The target is succinylglutamate-semialdehyde dehydrogenase from Capnocytophaga, represented by a sequence that may be a single domain of it: MNITLPPYATTEDLQKCMVIVREILDSKAITINDEQCQAIALEVMGISYAKGGDYSPEIIKSFAESYLKTSKYKE

The site is largely helical, with loops along its margins. The binder is a nanobody with this starting sequence: QVQLQESGGGLVQPGGSLRLSCAASGFTSDIIGQSWVRQAPGEGREWVSRISADDDTTYYADSVKGRFTIARDNVKNTLYLLMDSLKSDDTAVYYCARFDLFEDGSSLDKYWGQGTQVTVSS

The predicted pose of the binder on its target:
Amino acid sequence: MNITLPPYATTEDLQKCMVIVREILDSKAITINDEQCQAIALEVMGISYAKGGDYSPEIIKSFAESYLKTSKYKE
Amino acid sequence: QVQLQESGGGLVQPGGSLRLSCAASGFTSDIIGQSWVRQAPGEGREWVSRISADDDTTYYADSVKGRFTIARDNVKNTLYLLMDSLKSDDTAVYYCARFDLFEDGSSLDKYWGQGTQVTVSS
Repeated sequence: MNITLPPYATTEDLQKCMVIVREILDSKAITINDEQCQAIALEVMGISYAKGGDYSPEIIKSFAESYLKTSKYKE
Repeated sequence: QVQLQESGGGLVQPGGSLRLSCAASGFTSDIIGQSWVRQAPGEGREWVSRISADDDTTYYADSVKGRFTIARDNVKNTLYLLMDSLKSDDTAVYYCARFDLFEDGSSLDKYWGQGTQVTVSS
């Protein structure tokens, strides 16, 4: 297994974060595979920790929503 | 298709500095921010830094705060990681990564470069 969890994170935390990421994307009708979902979840958890947050679903959902915002190349 | 190419790695002594670059080509219309990730020998991939697509907000892992700076040049379509005060623990292959929303709007494509090696050794 070639992932490094953020400080104090468990594999359960990762799995819950992946569910939240997939739920947000499902609401937008966007699909991803498990490897991509895991990559996003690991970044979201790292960002939460860096900003003084925890891995609770409420906090993770907030950072995941911010993470998944897009920007169009023009305007 | 989107192509990402990292450069700027090398061998440096502790306390040294490097600037990594990630040039992108084959642009799509939508992106979900850009990140630097690293993988040290025998370790999994570790998130390092991110810059948000919508407002350029920057984020740093605790292990690099105050030492690394992420920056974007939208004209050159290039992402940078400025690394100062390098330590042996920073030795890793550094990858830039981003997710692009595919043209039909129905899937995300993850793009990674091939990586650039950073080695911090006395």

Residues are numbered sequentially along each chain, without an antibody numbering scheme. On the target, a helical stretch from Gln36 to Lys51 presents the acidic Glu43 between Ile40 and Ile47. The site also takes in the hydrophobic group Leu25, Ile30 and Ile32, a segment rich in lysine and tyrosine from Ser66 to Lys74, and the N-terminal loop.

All structures and binding outcomes described here are computed predictions, not measurements. Each variant carries one or more edits to the nanobody and is compared with the reference, the best design up to that point.

The edit F99T, in CDR3, is predicted to impair binding severely. Phe99 rests against target Gln36 and Ile40, whereas the threonine variant has no reliable docking position. A small, polar side chain probably covers too little of this helical surface.

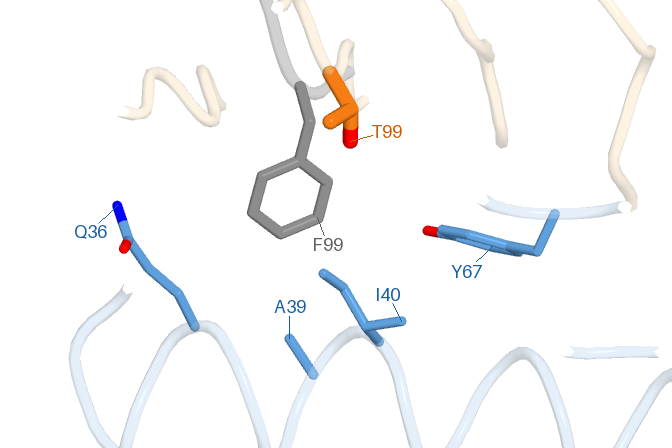
F99T is overlaid on the reference pose beside target Gln36, Ala39, Ile40 and Tyr67, with the old side chain gray, the new one orange and the target residues blue. The close-ups each come from a single predicted structure, whose polar contacts are dashed; the text counts only contacts that most of the models share.

With D54N, in CDR2, predicted binding is weaker. Asp54 lies against target Lys69, and the variant's placement is uncertain. Asparagine keeps the shape of aspartate but lacks its charge, which suggests that attraction to the lysine matters.

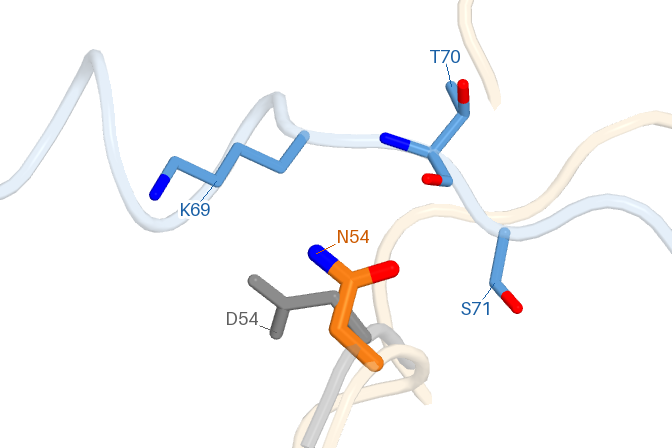
D54N is superimposed on the reference pose near target Lys69, Thr70 and Ser71.

The variant I32V/L108A underperforms badly in silico. Nanobody Ile32 contacts target Tyr67, Leu68 and Thr70, while Leu108 nestles among target Leu25, Ile30 and Ile32. Both edits shorten hydrophobic side chains, and no convincing complex results. Lost packing is a likely cause, though it cannot be assigned to either edit.

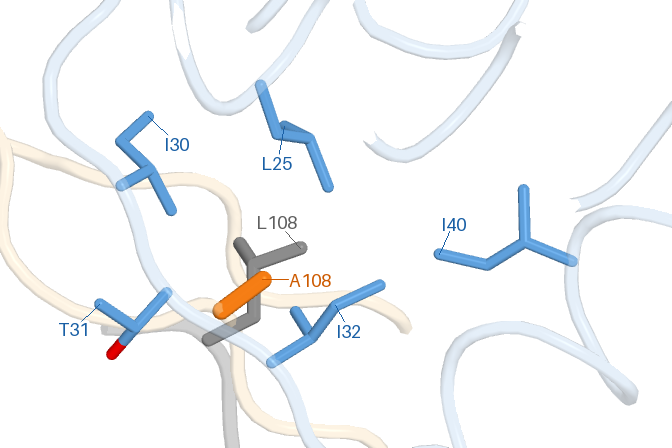
L108A is laid over the reference pose with target Leu25, Ile30, Thr31, Ile32 and Ile40.

For D30Y, in CDR1, the predicted effect is strongly negative. Asp30 sits against target Lys72, but the tyrosine's contacts cannot be established. A bulky ring may be hard to accommodate beside this target loop.

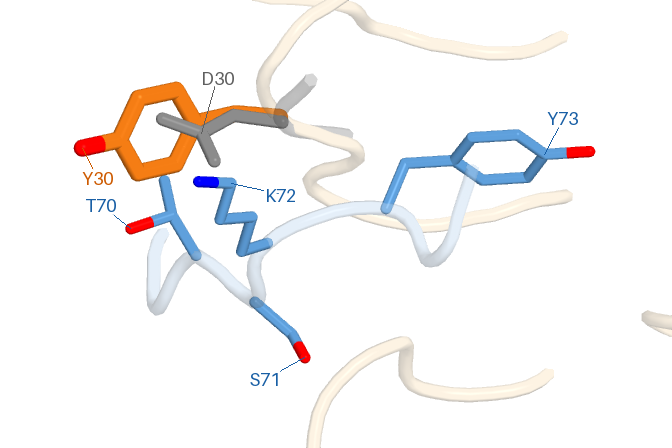
D30Y is shown with target Thr70, Ser71, Lys72 and Tyr73.

The modelled interface deteriorates with R50I/A53L, both in CDR2. Arg50 forms a salt bridge with target Glu43 and hydrogen bonds to the side chain and backbone of target Tyr67, while Ala53 meets target Ser71. The variant has no dependable pose. Isoleucine cannot reproduce the arginine's polar bonds, and leucine may crowd the serine, so either edit could be responsible.

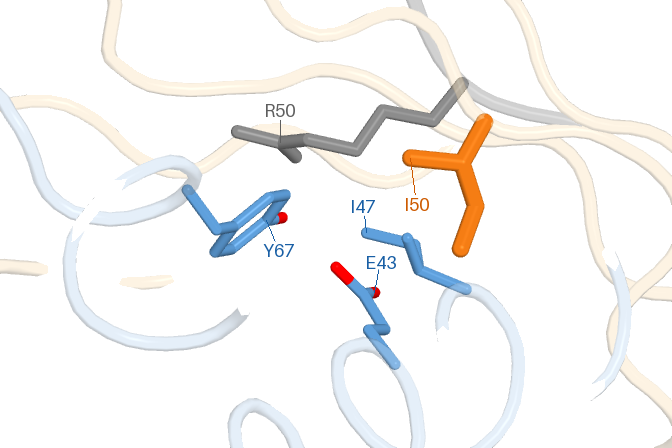
R50I appears beside target Glu43, Ile47 and Tyr67.

D30N/Y59V makes predicted binding much weaker. In the reference, Asp30 touches target Lys72 and the ring of Tyr59, in CDR2, lies on target Ile47 and Lys51. The variant's contacts are unresolved. Valine may be too short to span the surface under the ring, but this pair alone cannot separate the two edits.

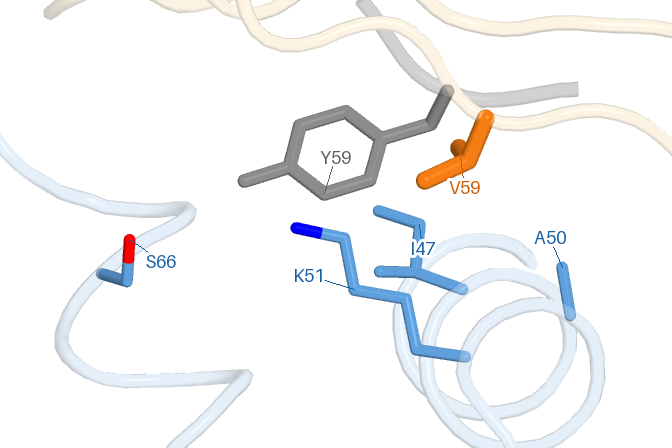
Y59V is shown with target Ile47, Ala50, Lys51 and Ser66.

D30N by itself leaves predicted binding essentially unchanged, and the starting design remains the reference. Where aspartate leans on target Lys72, asparagine only grazes that residue and target Ser71. The charge at position 30 thus seems dispensable, pointing to Y59V as the main liability in the preceding variant and to bulk as the problem in D30Y.

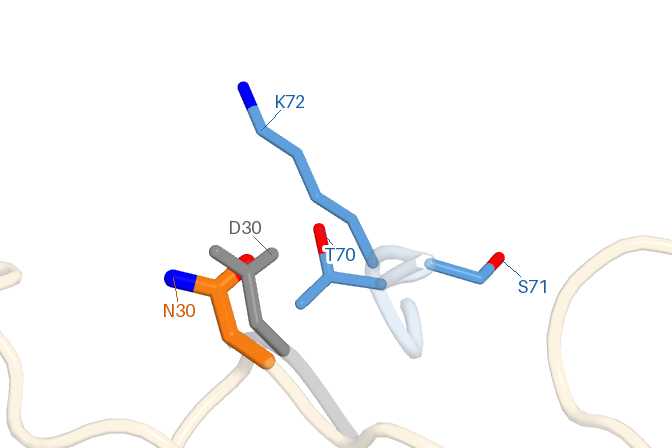
D30N appears next to target Thr70, Ser71 and Lys72.

D30N/F99L outperforms the starting design in silico and becomes the reference. Asn30 again only brushes target Lys72. Leu99 keeps the phenylalanine's contact with target Ile40 and exchanges target Gln36 for Tyr67. Elsewhere, nanobody Lys110 gains a salt bridge to target Glu43, although nanobody Ile31 loses its backbone bond to target Ser71, and nanobody Ile32 parts from target Tyr67 and Thr70. Since D30N alone is neutral, F99L probably supplies the gain. Unlike threonine, leucine retains substantial hydrophobic bulk.

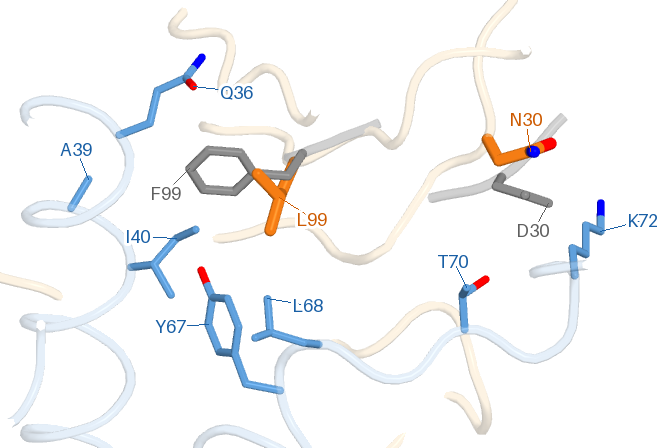
F99L and D30N are shown with target Gln36, Ala39, Ile40, Tyr67, Leu68, Thr70 and Lys72.

D109P, in CDR3, has a large negative predicted effect. Asp109 hydrogen bonds to target Gln36, and the proline variant cannot be placed with confidence. Proline removes the polar side chain and restricts the backbone, either of which could unsettle the loop.

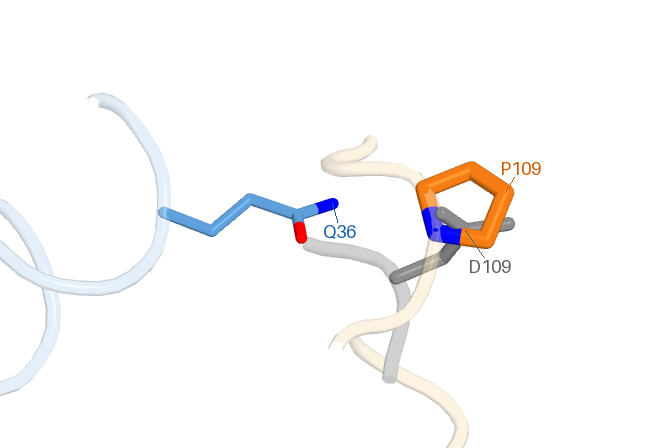
D109P is overlaid on the reference pose beside target Gln36.

With L108Y, the modelled interface deteriorates sharply. Leu108 fits against target Leu25 and Ile30 while its backbone bonds to target Gln36. No trustworthy arrangement emerges for tyrosine, whose longer, hydroxyl-tipped side chain may suit this aliphatic patch poorly.

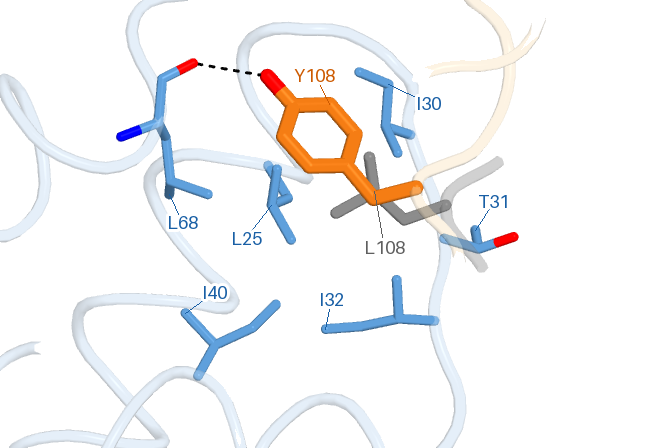
L108Y appears among target Leu25, Ile30, Thr31, Ile32, Ile40 and Leu68.

R50N is predicted to impair binding greatly. Arg50 still links target Glu43 and Tyr67 in the reference, and without it the complex is poorly defined. This single edit isolates the importance of position 50. Asparagine can form hydrogen bonds, but it is neutral and presumably too short to take over the arginine's role.

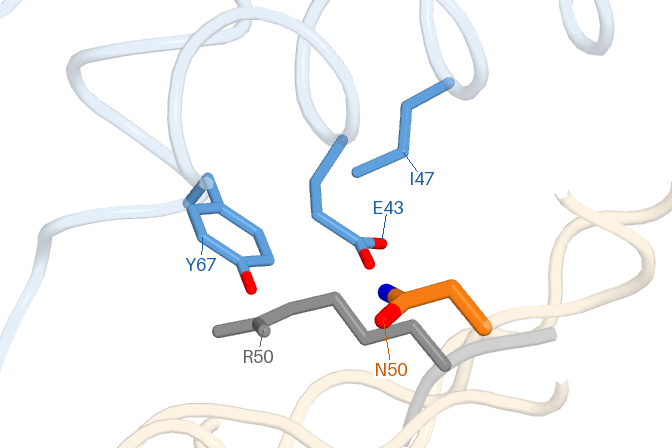
R50N is shown facing target Glu43, Ile47 and Tyr67.

Predicted binding is far weaker with D54L. The contact between Asp54 and target Lys69 gives way to an uncertain pose. Both a polar and a hydrophobic neutral replacement have now fared poorly, supporting the inference that negative charge is useful here.

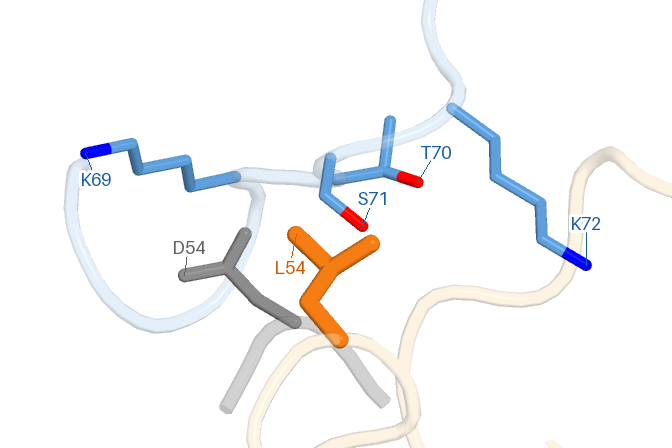
D54L is superimposed on the reference pose near target Lys69, Thr70, Ser71 and Lys72.

R98N, at the base of CDR3, is predicted to improve binding and joins D30N/F99L in the reference. Neither arginine nor asparagine makes a persistent target contact, so direct interactions do not explain the result. Nanobody Leu101 gains a contact with target Lys72, which suggests an indirect effect on the shape of the loop.

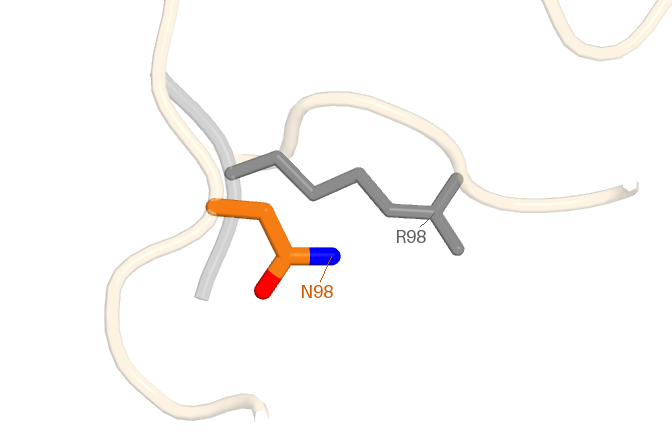
R98N is shown with no target residue near enough to be drawn.

L101E/L108H underperforms by a wide margin in silico. In this reference, Leu101 lies along target Lys72 and Leu108 only skims target Gln36. The variant lacks a well-defined binding mode, even though glutamate could in principle pair with the lysine. Replacing two leucines with polar residues may cost packing or reshape CDR3, and their separate effects are unknown.

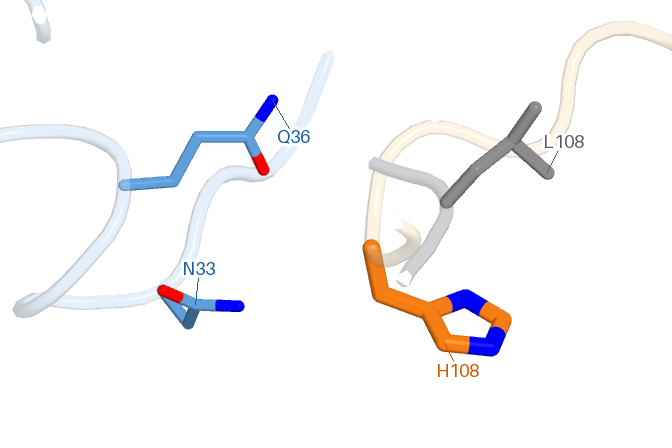
L108H is laid over the reference pose beside target Asn33 and Gln36.

The predicted effect of R50F/Y59D is heavily negative. Arg50 bonds to target Glu43 and Tyr67, and Tyr59 covers target Ile47 and Lys51; the replacements have no reliable placement. Phenylalanine cannot form a salt bridge, and aspartate offers little nonpolar surface. Earlier variants at these positions suggest that both edits could contribute.

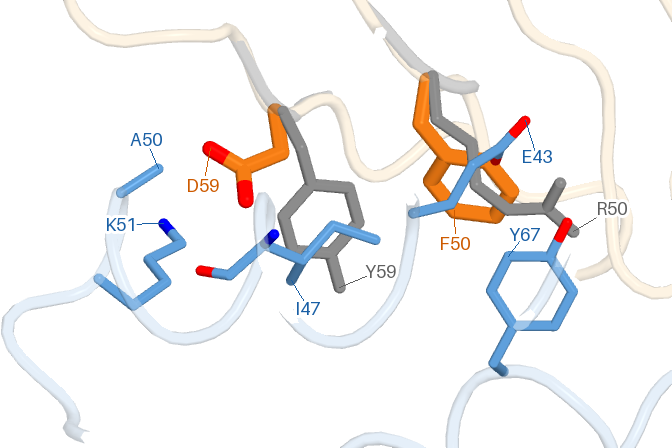
R50F and Y59D are overlaid on the reference pose with target Glu43, Ile47, Ala50, Lys51 and Tyr67.

G105L/S107Q, in CDR3, greatly weakens predicted binding. Gly105 makes a backbone-to-backbone hydrogen bond with target Thr31, which Ser107 touches only lightly. The variant's docking is ambiguous. Larger side chains may obstruct the close approach of the two backbones, or the loop may need the flexibility of glycine.

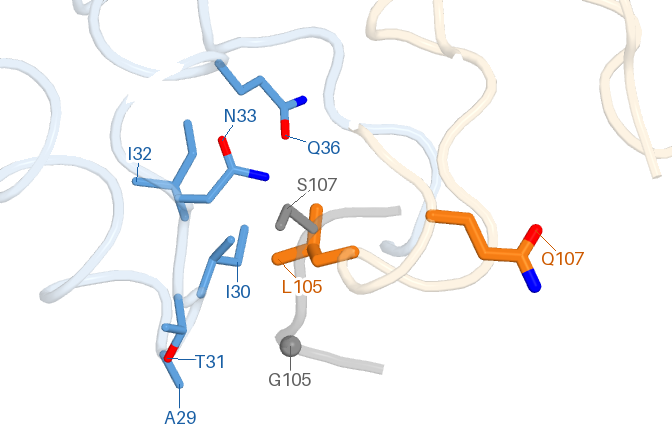
G105L and S107Q are superimposed on the reference pose near target Ala29 through Asn33 and Gln36.

With F102I/D104V, also in CDR3, the modelled interface deteriorates severely. Phe102 occupies the target patch of Leu25, Ile30 and Ile32, whereas Ile102 scarcely reaches target Ile30. Asp104 has no lasting partner on the target, and Val104 makes only glancing contact with target Lys28 and Ala29. Nanobody Leu101 also loses its hold on target Lys72. The loop apparently gives up packing with little in return, although neither edit can be singled out.

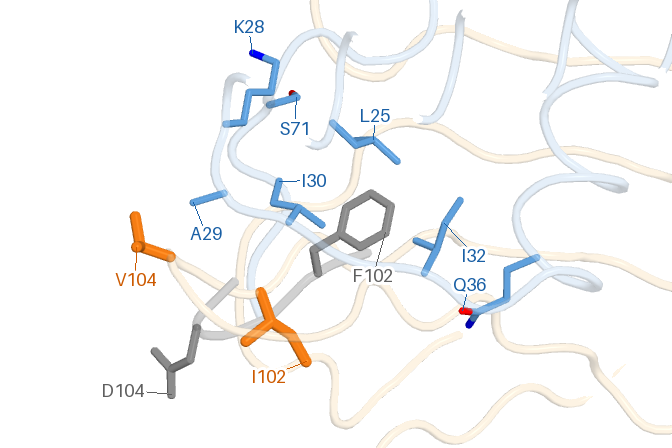
F102I and D104V appear with target Leu25, Lys28, Ala29, Ile30, Ile32, Gln36 and Ser71.

F102T makes predicted binding much stronger and is carried into the reference. Thr102 makes no sustained target contact, abandoning the hydrophobic patch that phenylalanine covers. However, the backbone of nanobody Asp104 gains a hydrogen bond to target Lys74, and in the resulting complex nanobody Leu108 sits on target Leu25, Ile30 and Ile32. One interpretation is that Phe102 competes with Leu108 for this patch, and that a small polar residue lets the loop settle more favorably. The preceding variant differs in keeping position 102 hydrophobic and also replacing Asp104.

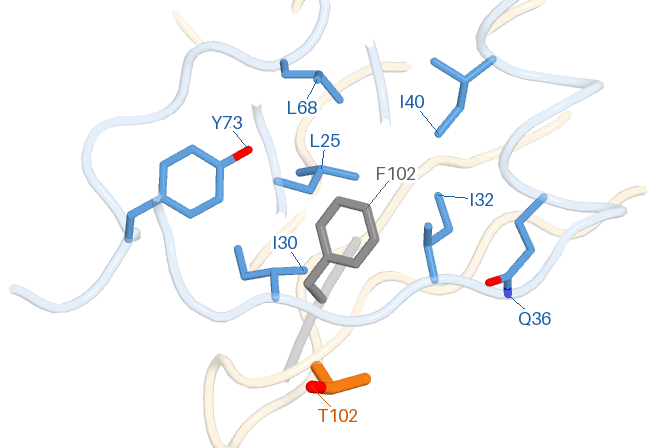
F102T is shown with target Leu25, Ile30, Ile32, Gln36, Ile40, Leu68 and Tyr73.

The best design overall, D30N/R98N/F99L/F102T, far outperforms the start in silico and has a confidently predicted interface. Its sequence is: QVQLQESGGGLVQPGGSLRLSCAASGFTSNIIGQSWVRQAPGEGREWVSRISADDDTTYYADSVKGRFTIARDNVKNTLYLLMDSLKSDDTAVYYCANLDLTEDGSSLDKYWGQGTQVTVSS

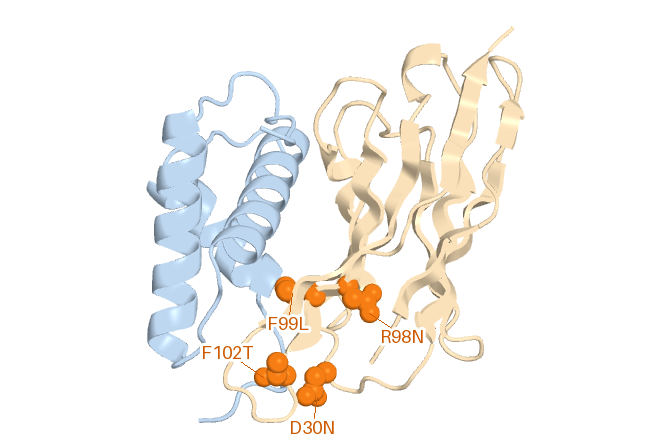
The whole final complex shows the target in pale blue and the nanobody in pale orange, with side chains that differ from the start as orange spheres.

Against this target, the predictions favor a binder that surrounds target Glu43 with complementary partners: nanobody Arg50 and Lys110 form salt bridges, and Ser35 adds a hydrogen bond. Around this polar center they favor well-fitted hydrophobic side chains, with Trp47 and Tyr59 over target Ile47, Leu99 against target Ile40 and Tyr67, and Leu108 on target Leu25, Ile30 and Ile32. Backbone hydrogen bonds to the target's loops, including those at Thr4, Thr31 and Lys74, secure the margins.

The predictions also favor keeping nanobody Asp54 and placing small, neutral polar residues at positions 98 and 102, although none of these makes a steady target contact in the final complex. They disfavor replacing Arg50, shortening Tyr59, and introducing tyrosine at 30 or 108, threonine at 99 or proline at 109. Enlarging positions 105 and 107 together is likewise unfavorable. Within CDR3, a side chain appears to matter as much for how it lets the loop sit as for what it touches.